Minibinder design against a Pleosporales ABM domain

A tryptophan is the most distinctive residue of this site on an ABM domain-containing protein from Pleosporales. It sits on a largely helical surface, among aliphatic side chains and several acids. All structures and binding outcomes described here were computed, not measured.

Target sequence: MADSAEHVTLWCILVPCLGKEDNLREALLDLAKTVKEVESECLEYQVIESNRTPDGMPKTSFYLLERWTNESALEKHSKRDWLAIHHNLLSTEQLLVGEESIQPVKIIGGFGARSIVEAANSSN

Starting binder, 83 residues: MLEVTIIYAEGNVIELEAENEEERHRFARRFHRFLMRLARSNKHHSLMPYFKYFFSYGNRLIYDARDPEAVEEFLKYLLEFLQ

Computed backbone of the complex, before any changes:
């Protein structure tokens, strides 16, 4: 049984407009900090940056991995003032190419992170 | 020096002007960060009715509210931020 079997997991894609990469990065990190501090039903919120396409061409894209305790938690998140303020910034400052892609996903296995304590012990 | 200047205010429309487009971005980010702090403080029931009316054009930021209470709240927060 994986904890994520009942959790709501989202994979989000955000492509910054040319020249807006730093602005989008800062906006995403600001929101993530707020979510961490005030939305205890968010179990995981990762901001991920890629600076190249699979074939090696320069391109910045951002991804979010979000995990919420249930559908109700996500619905409450969707109604928070700070999320609406965040979306207003993205729109007003025209940070995105097109719209954010939001895709429900499931984590079906694997592991998260190996602890630094475990890594240090293995080196002696 | 003020980050923006109010250059038009009539009815429910307020137009702000920054020195250039880069300064508009910087102002917008800082002001939105300020609004996020307000939203977290529980001093206000909701900012949703007031913040949806923003849009930008060049070095300008435009607030176009549909009612006077929204304008009054926006100005209150704007002036508090600009102190």
């Amino acid at each position: 049984m994986a904890d994520s079997a009942e959790h709501v997991t989202l994979w989000c894609i955000l492509v910054p407009c040319l020249g807006k990469e730093d602005n989008l990065r800062e906006a995403l990190l600001d929101l993530a900090k707020t979510v961490k501090e005030v939305e205890s039903e968010c179990l995981e919120y990762q901001v991920i940056e890629s600076n190249r396409t699979p074939d090696g061409m320069p391109k910045t894209s951002f991804y979010l991995l979000e995990r919420w305790t249930n559908e109700s938690a996500l619905e409450k998140h969707s109604k928070r003032d700070w999320l609406a303020i965040h979306h207003n910034l993205l729109s007003t400052e025209q940070l995105l190419v097109g719209e954010e892609s939001i895709q429900p996903v499931k984590i079906i296995g694997g592991f998260g992170a190996r602890s630094i304590v475990e890594a240090a012990n293995s080196s002696n | 020096m003020l980050e923006v200047t109010i250059i038009y205010a009539e009815g429910n429309v307020i137009e702000l002007e920054a020195e250039n487009e880069e300064e508009r971005h910087r102002f917008a980010r800082r002001f939105h960060r300020f609004l996020m702090r307000l939203a977290r403080s529980n001093k206000h029931h909701s900012l949703m009715p007031y913040f949806k009316y923003f849009f930008s054009y060049g070095n300008r930021l435009i607030y176009d509210a549909r009612d006077p209470e929204a304008v009054e709240e926006f100005l209150k927060y704007l002036l508090e931020f600009l102190q």

In the starting model, the binder's first helix ran from the target's Glu93 across Ile85 to that tryptophan, Trp82, with its second helix and third strand alongside. Every mutation below was in the binder, and each variant was compared with the parent sequence, meaning the best design up to that point.

P49K replaced a proline in the second helix that had no lasting contact with the target. Honestly, the mutant looked like an improvement in the predictions, and it became the parent sequence. Lys49 made no lasting contact either, although the binder's Arg40 now reached the target's Val38. The contacts offered no clear explanation, but removing proline may have suited the helix.

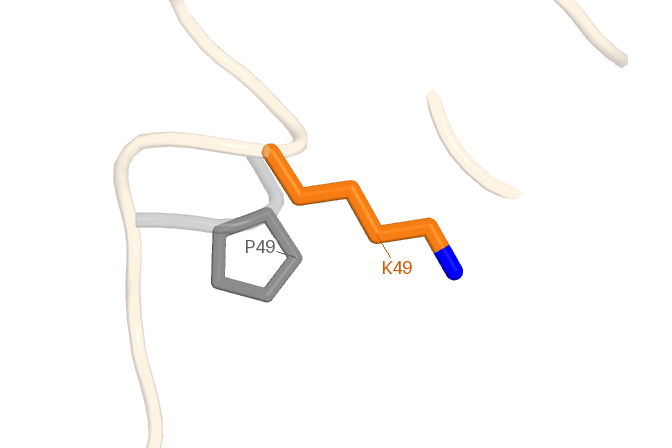
P49K, with the old side chain gray and the new one orange; target residues, blue in these close-ups, are too distant to appear. Dashes in these pictures mark polar contacts in a single prediction; the text follows the consensus of the predictions, so the two can differ.

R40Y changed a first-helix arginine that lay against the target's Thr34, Val38 and Trp82 and formed a salt bridge with Glu37. In this variant, the predicted interaction was weakened. Tyrosine kept the packing and hydrogen-bonded to Glu37, but the binder lost polar contacts with the target's Glu26, Asp81 and Gln94. A rigid ring may have fitted this patch less comfortably.

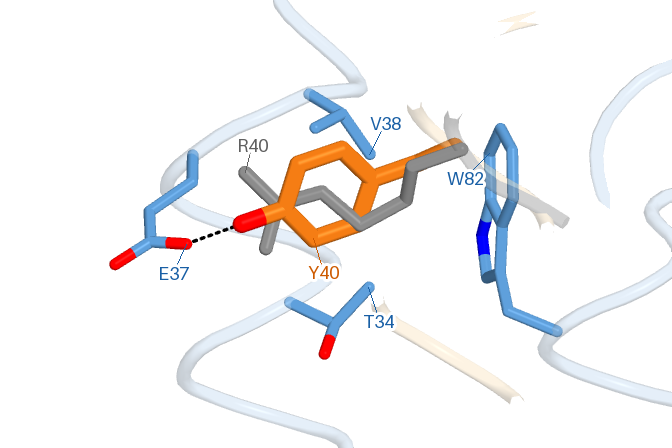
R40Y beside the target's Thr34, Glu37, Val38 and Trp82.

M36T+S46N+F54I altered a methionine resting on the target's Trp82, Ile85 and His86, a loop serine hydrogen-bonded to Asp81, and a strand phenylalanine against Thr92. The prediction: essentially no change in binding, so the parent sequence stayed. Thr36 only grazed the target, while Asn46 made a backbone hydrogen bond to its Asp81 and Ile54 still met its Thr92. Opposing effects could have cancelled.

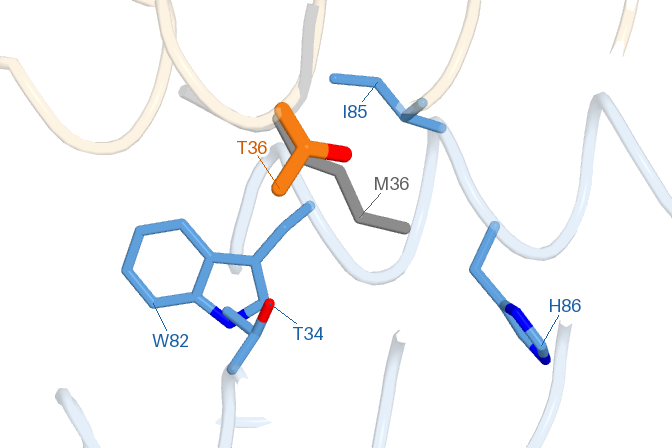
M36T with the target's Thr34, Trp82, Ile85 and His86.

R24Q+R40W+K52R changed the first-helix arginine paired with the target's Glu93 near Lys20, the arginine beside Trp82, and a loop lysine brushing Asn88. The modelled mutant looked like a large step backward. It could not be placed reliably on the target. Either the missing charges or the bulky tryptophan could have been responsible.

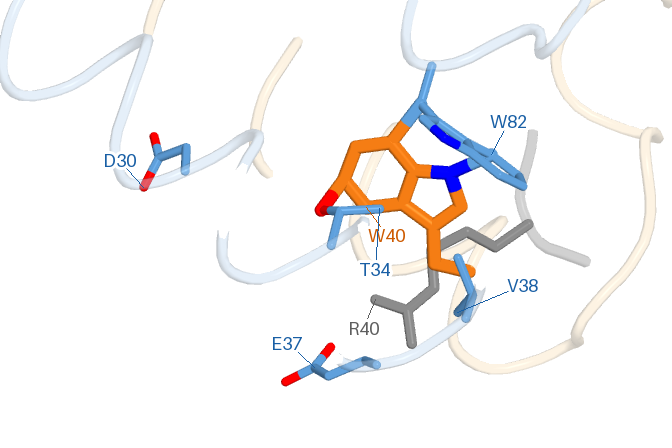
R40W among the target's Asp30, Thr34, Glu37, Val38 and Trp82.

R24I changed only the arginine that bridged to the target's Glu93. In this variant, the computed interaction was greatly weakened, and no dependable binding position emerged. Isoleucine cannot pair with a carboxylate, so the salt bridge probably mattered more than any repulsion from the target's nearby Lys20.

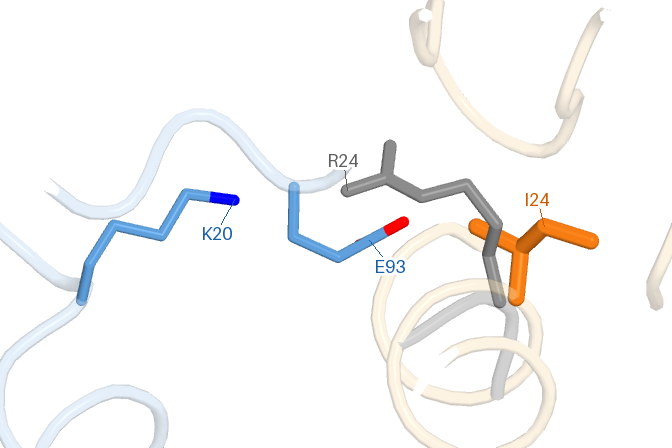
R24I, laid onto the parent sequence's pose, near the target's Lys20 and Glu93.

E21D+H32V+M48Y altered a glutamate at the fringe of the target's Lys20, a first-helix histidine that lay on Ile85, Asn88 and Leu89 and hydrogen-bonded to Asn88, and a second-helix methionine against Ala84, Ile85 and Asn88. The prediction: a much worse binder, with an uncertain placement. Valine lacks histidine's reach and polar atoms, and tyrosine is stiffer than methionine, but their effects could not be separated.

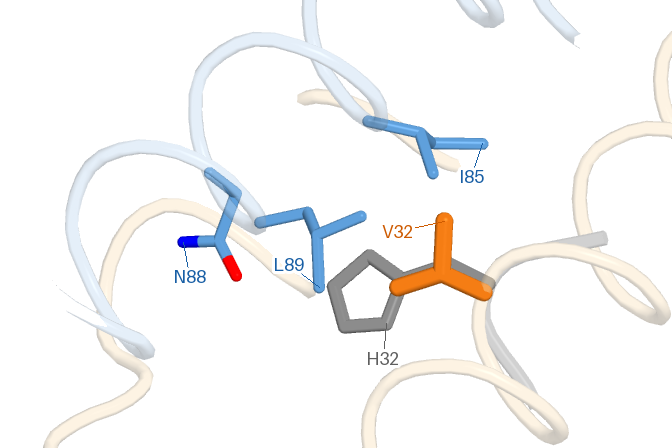
H32V facing the target's Ile85, Asn88 and Leu89.

A39G removed a first-helix methyl group that only skimmed the target's Asp81, Trp82 and Ile85. Honestly, the mutant looked like a major step backward in the calculations, with no trustworthy complex. Such light contacts hardly explained this. Glycine's flexibility may have destabilized the helix where it met the target's Trp82.

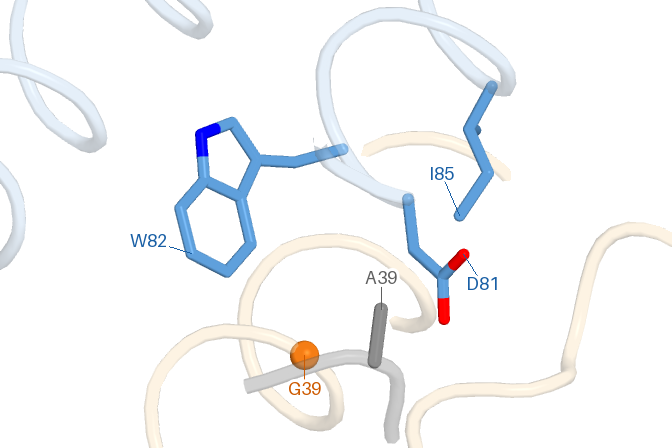
A39G near the target's Asp81, Trp82 and Ile85.

H45L+F54A+L61P changed a loop histidine marginally touching the target's Asp81, the phenylalanine on Thr92, and a fourth-strand leucine just reaching Thr92 and Glu93. In this variant, the predicted interaction was severely weakened, and the binding position was unresolved. Alanine offers little packing surface and proline interrupts a strand's hydrogen bonding, so damage to the binder's sheet was one plausible cause.

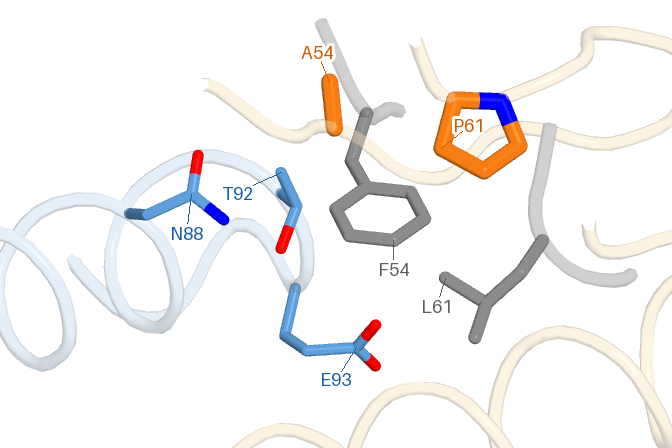
F54A and L61P with the target's Asn88, Thr92 and Glu93.

R29Q+F54Y+S56T replaced a first-helix arginine paired with the target's Glu26 and Asp30, the phenylalanine on Thr92, and a strand serine hydrogen-bonded to Thr92 and Gln94. The prediction: a worse binder. Gln29 hydrogen-bonded to the target's Asn23 and Glu26, and Tyr54 to its Thr92, but the binder shifted. Its Thr56 made only glancing contact and its His32 left the target's Asn88, losses that may have outweighed the new bonds.

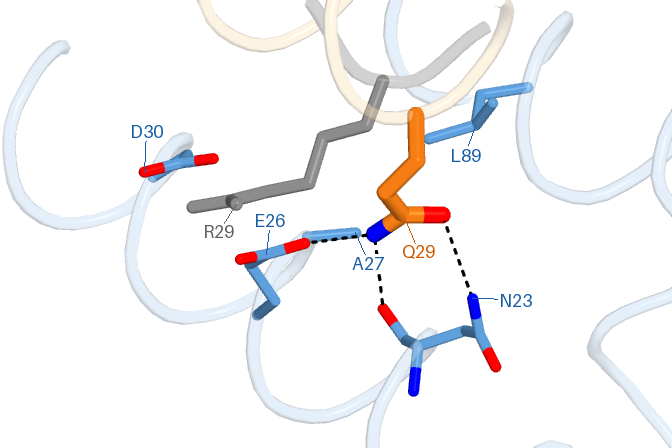
R29Q near the target's Asn23, Glu26, Asp30 and Leu89.

M36I+R40I changed the neighboring first-helix residues around the target's Trp82, the methionine also touching Ile85 and His86, and the arginine Thr34, Glu37 and Val38. The mutant looked like an improvement in the models, and both mutations were carried forward. Ile36 covered the target's Trp82 and Ile85, while Ile40 kept Thr34, Val38 and Trp82 without the salt bridge. Together, compact hydrocarbon side chains seemed to suit this largely nonpolar patch.

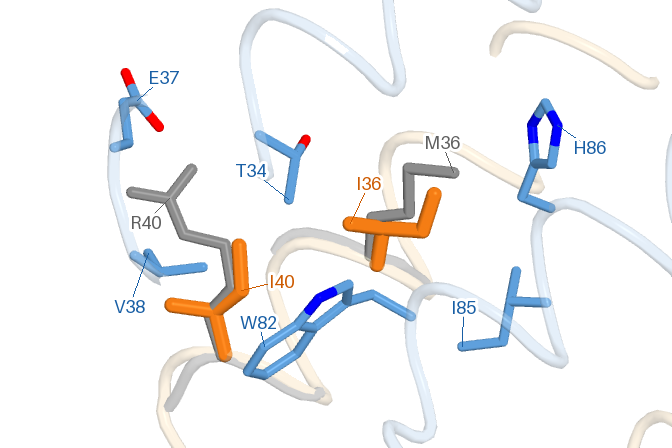
M36I and R40I with the target's Thr34, Val38, Trp82, Ile85 and His86.

R24T+F54R altered the binder's partners for the target's Glu93 and Thr92. In this variant, the modelled interaction was much weakened, leaving no credible placement. Losing the salt bridge could have sufficed, as R24I suggested, so arginine at position 54 could not be judged separately.

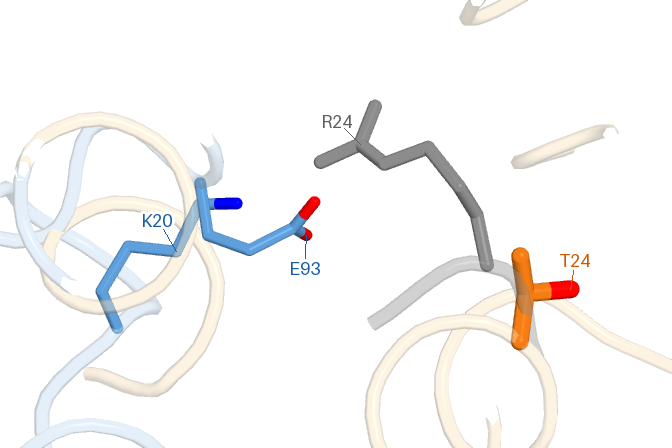
R24T, laid onto the parent sequence's pose, beside the target's Lys20 and Glu93.

E21D+R33F+L47I changed three helical residues in faint contact with the target's Lys20, Asp30 and Asp81, respectively. The prediction: weaker binding. Asp21 lost steady contact, Phe33 settled against the target's Asp30, and Ile47 remained peripheral, while the binder's Ser56 lost a backbone hydrogen bond to Gln94. A nonpolar ring is a poor partner for a carboxylate, which may have contributed.

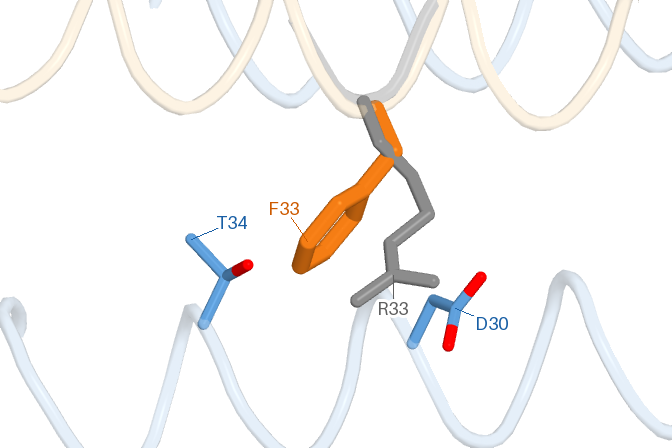
R33F beside the target's Asp30 and Thr34.

I40S+M48I+L61N altered the isoleucine on the target's Thr34, Val38 and Trp82, the methionine on Ala84, Ile85 and Asn88, and the leucine bordering Thr92 and Glu93. Honestly, the predictions made this mutant look like a big step backward, with no convincing complex. Serine would leave the nonpolar patch uncovered, though reshaping position 48 or making position 61 polar could also have hurt.

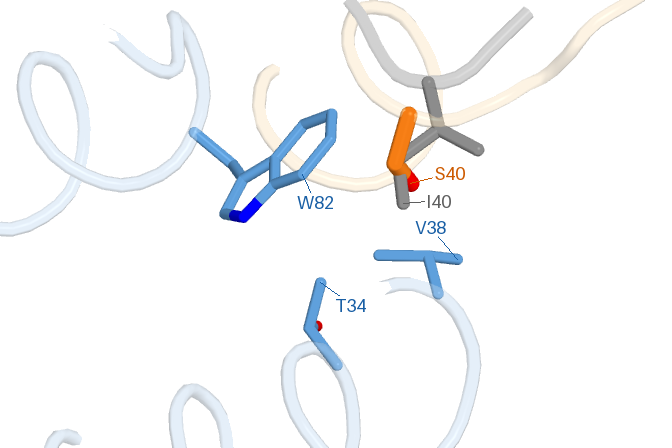
I40S facing the target's Thr34, Val38 and Trp82.

L2P+S46N+F54M changed an N-terminal leucine without steady target contact, the serine now only brushing the target's Asp81, and the phenylalanine on Thr92. In this variant, the predicted interaction was strengthened, and it became the parent sequence. Pro2 stayed out of the interface, Asn46 made a backbone hydrogen bond to the target's Asp81, and Met54 added one to Thr92 while still packing there. The binder's Ser56 also paired with Thr92 backbone to backbone, and its Leu47 reached Ile85. A closer-seated strand may have helped, but no mutation could be credited alone.

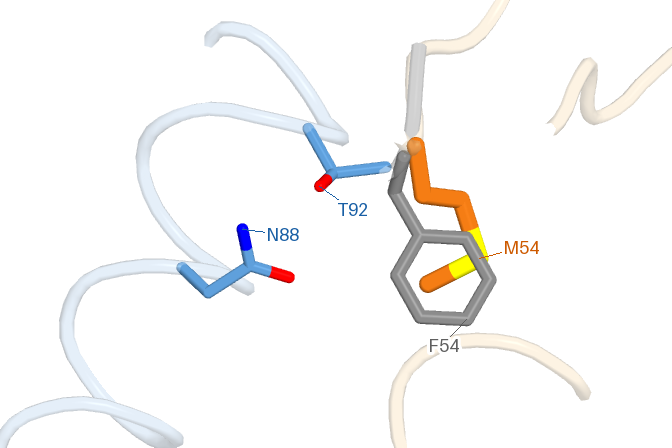
F54M with the target's Asn88 and Thr92.

H25P+R29N+H32Y replaced three first-helix residues: a histidine touching the target's Asn23, Glu93 and Leu95, the arginine on Glu26 and Asp30, and the histidine on Ile85, Asn88 and Leu89. The prediction: about the same binding, and the mutations were not kept. Pro25 retained only the target's Asn23, Asn29 hydrogen-bonded to Asn23 and Glu26, and Tyr32 reproduced the histidine's contacts. The binder's Arg33 gained a salt bridge to Glu26, perhaps offsetting the losses.

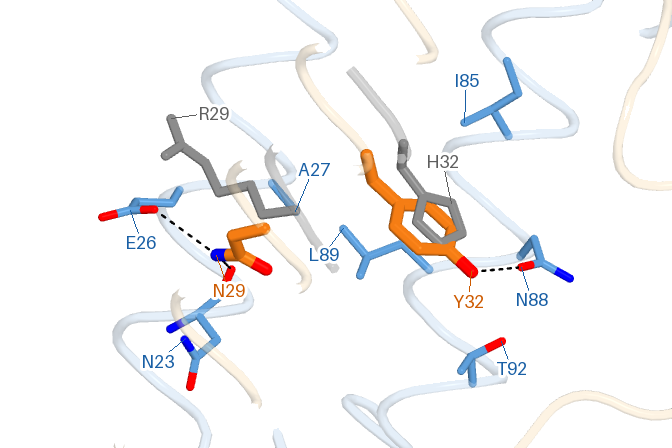
H32Y and R29N with the target's Asn23, Glu26, Ile85, Asn88 and Leu89.

R29V removed just the arginine that lay on the target's Glu26 and paired with Asp30. The mutant looked like a wash in the calculations and was not adopted. Valine met the target's Leu89 instead, while the binder's Arg33 again bridged to Glu26 and its Arg37 to Glu37. Neighboring arginines apparently could compensate.

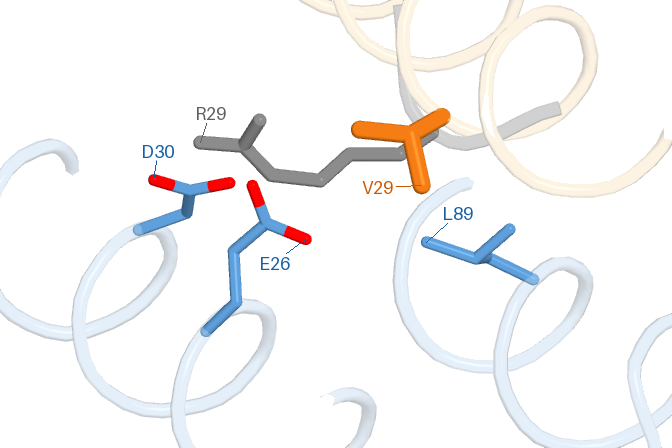
R29V near the target's Glu26, Asp30 and Leu89.

The best design carried L2P+M36I+R40I+S46N+P49K+F54M. Its predicted binding was far better than that of the starting binder, and its interface was modelled with confidence.

Final sequence: MPEVTIIYAEGNVIELEAENEEERHRFARRFHRFLIRLAISNKHHNLMKYFKYMFSYGNRLIYDARDPEAVEEFLKYLLEFLQ

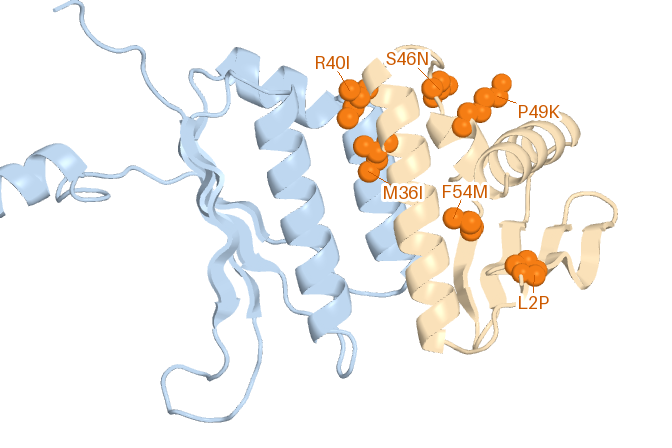
The final complex, with the target pale blue, the binder pale orange and side chains that differ from the start as orange spheres.

The predictions favored a binder with arginine at position 24, facing the target's Glu93, and alanine rather than glycine at 39. Those preferences were supported by single mutations, as was lysine over proline at 49. Around the target's Trp82, Ile85 and Val38, they favored isoleucines at 36 and 40 as a pair. Tyrosine at 40 was unfavorable, and tryptophan and serine there appeared only in much poorer combinations.

Over the target's Ile85, Asn88 and Leu89, the better models had a ring able to hydrogen-bond at binder position 32, histidine or tyrosine, with methionine nearby at 48. They also had Met54 and Ser56 making backbone hydrogen bonds along the target's Thr92 and Gln94, and Asn46 at its Asp81. Binder position 29 tolerated losing its charge while Arg33 remained near the target's Glu26 and Asp30. On the weaker evidence of combined mutations, the predictions argued against valine at 32, phenylalanine at 33, and replacing Met48 or Leu61.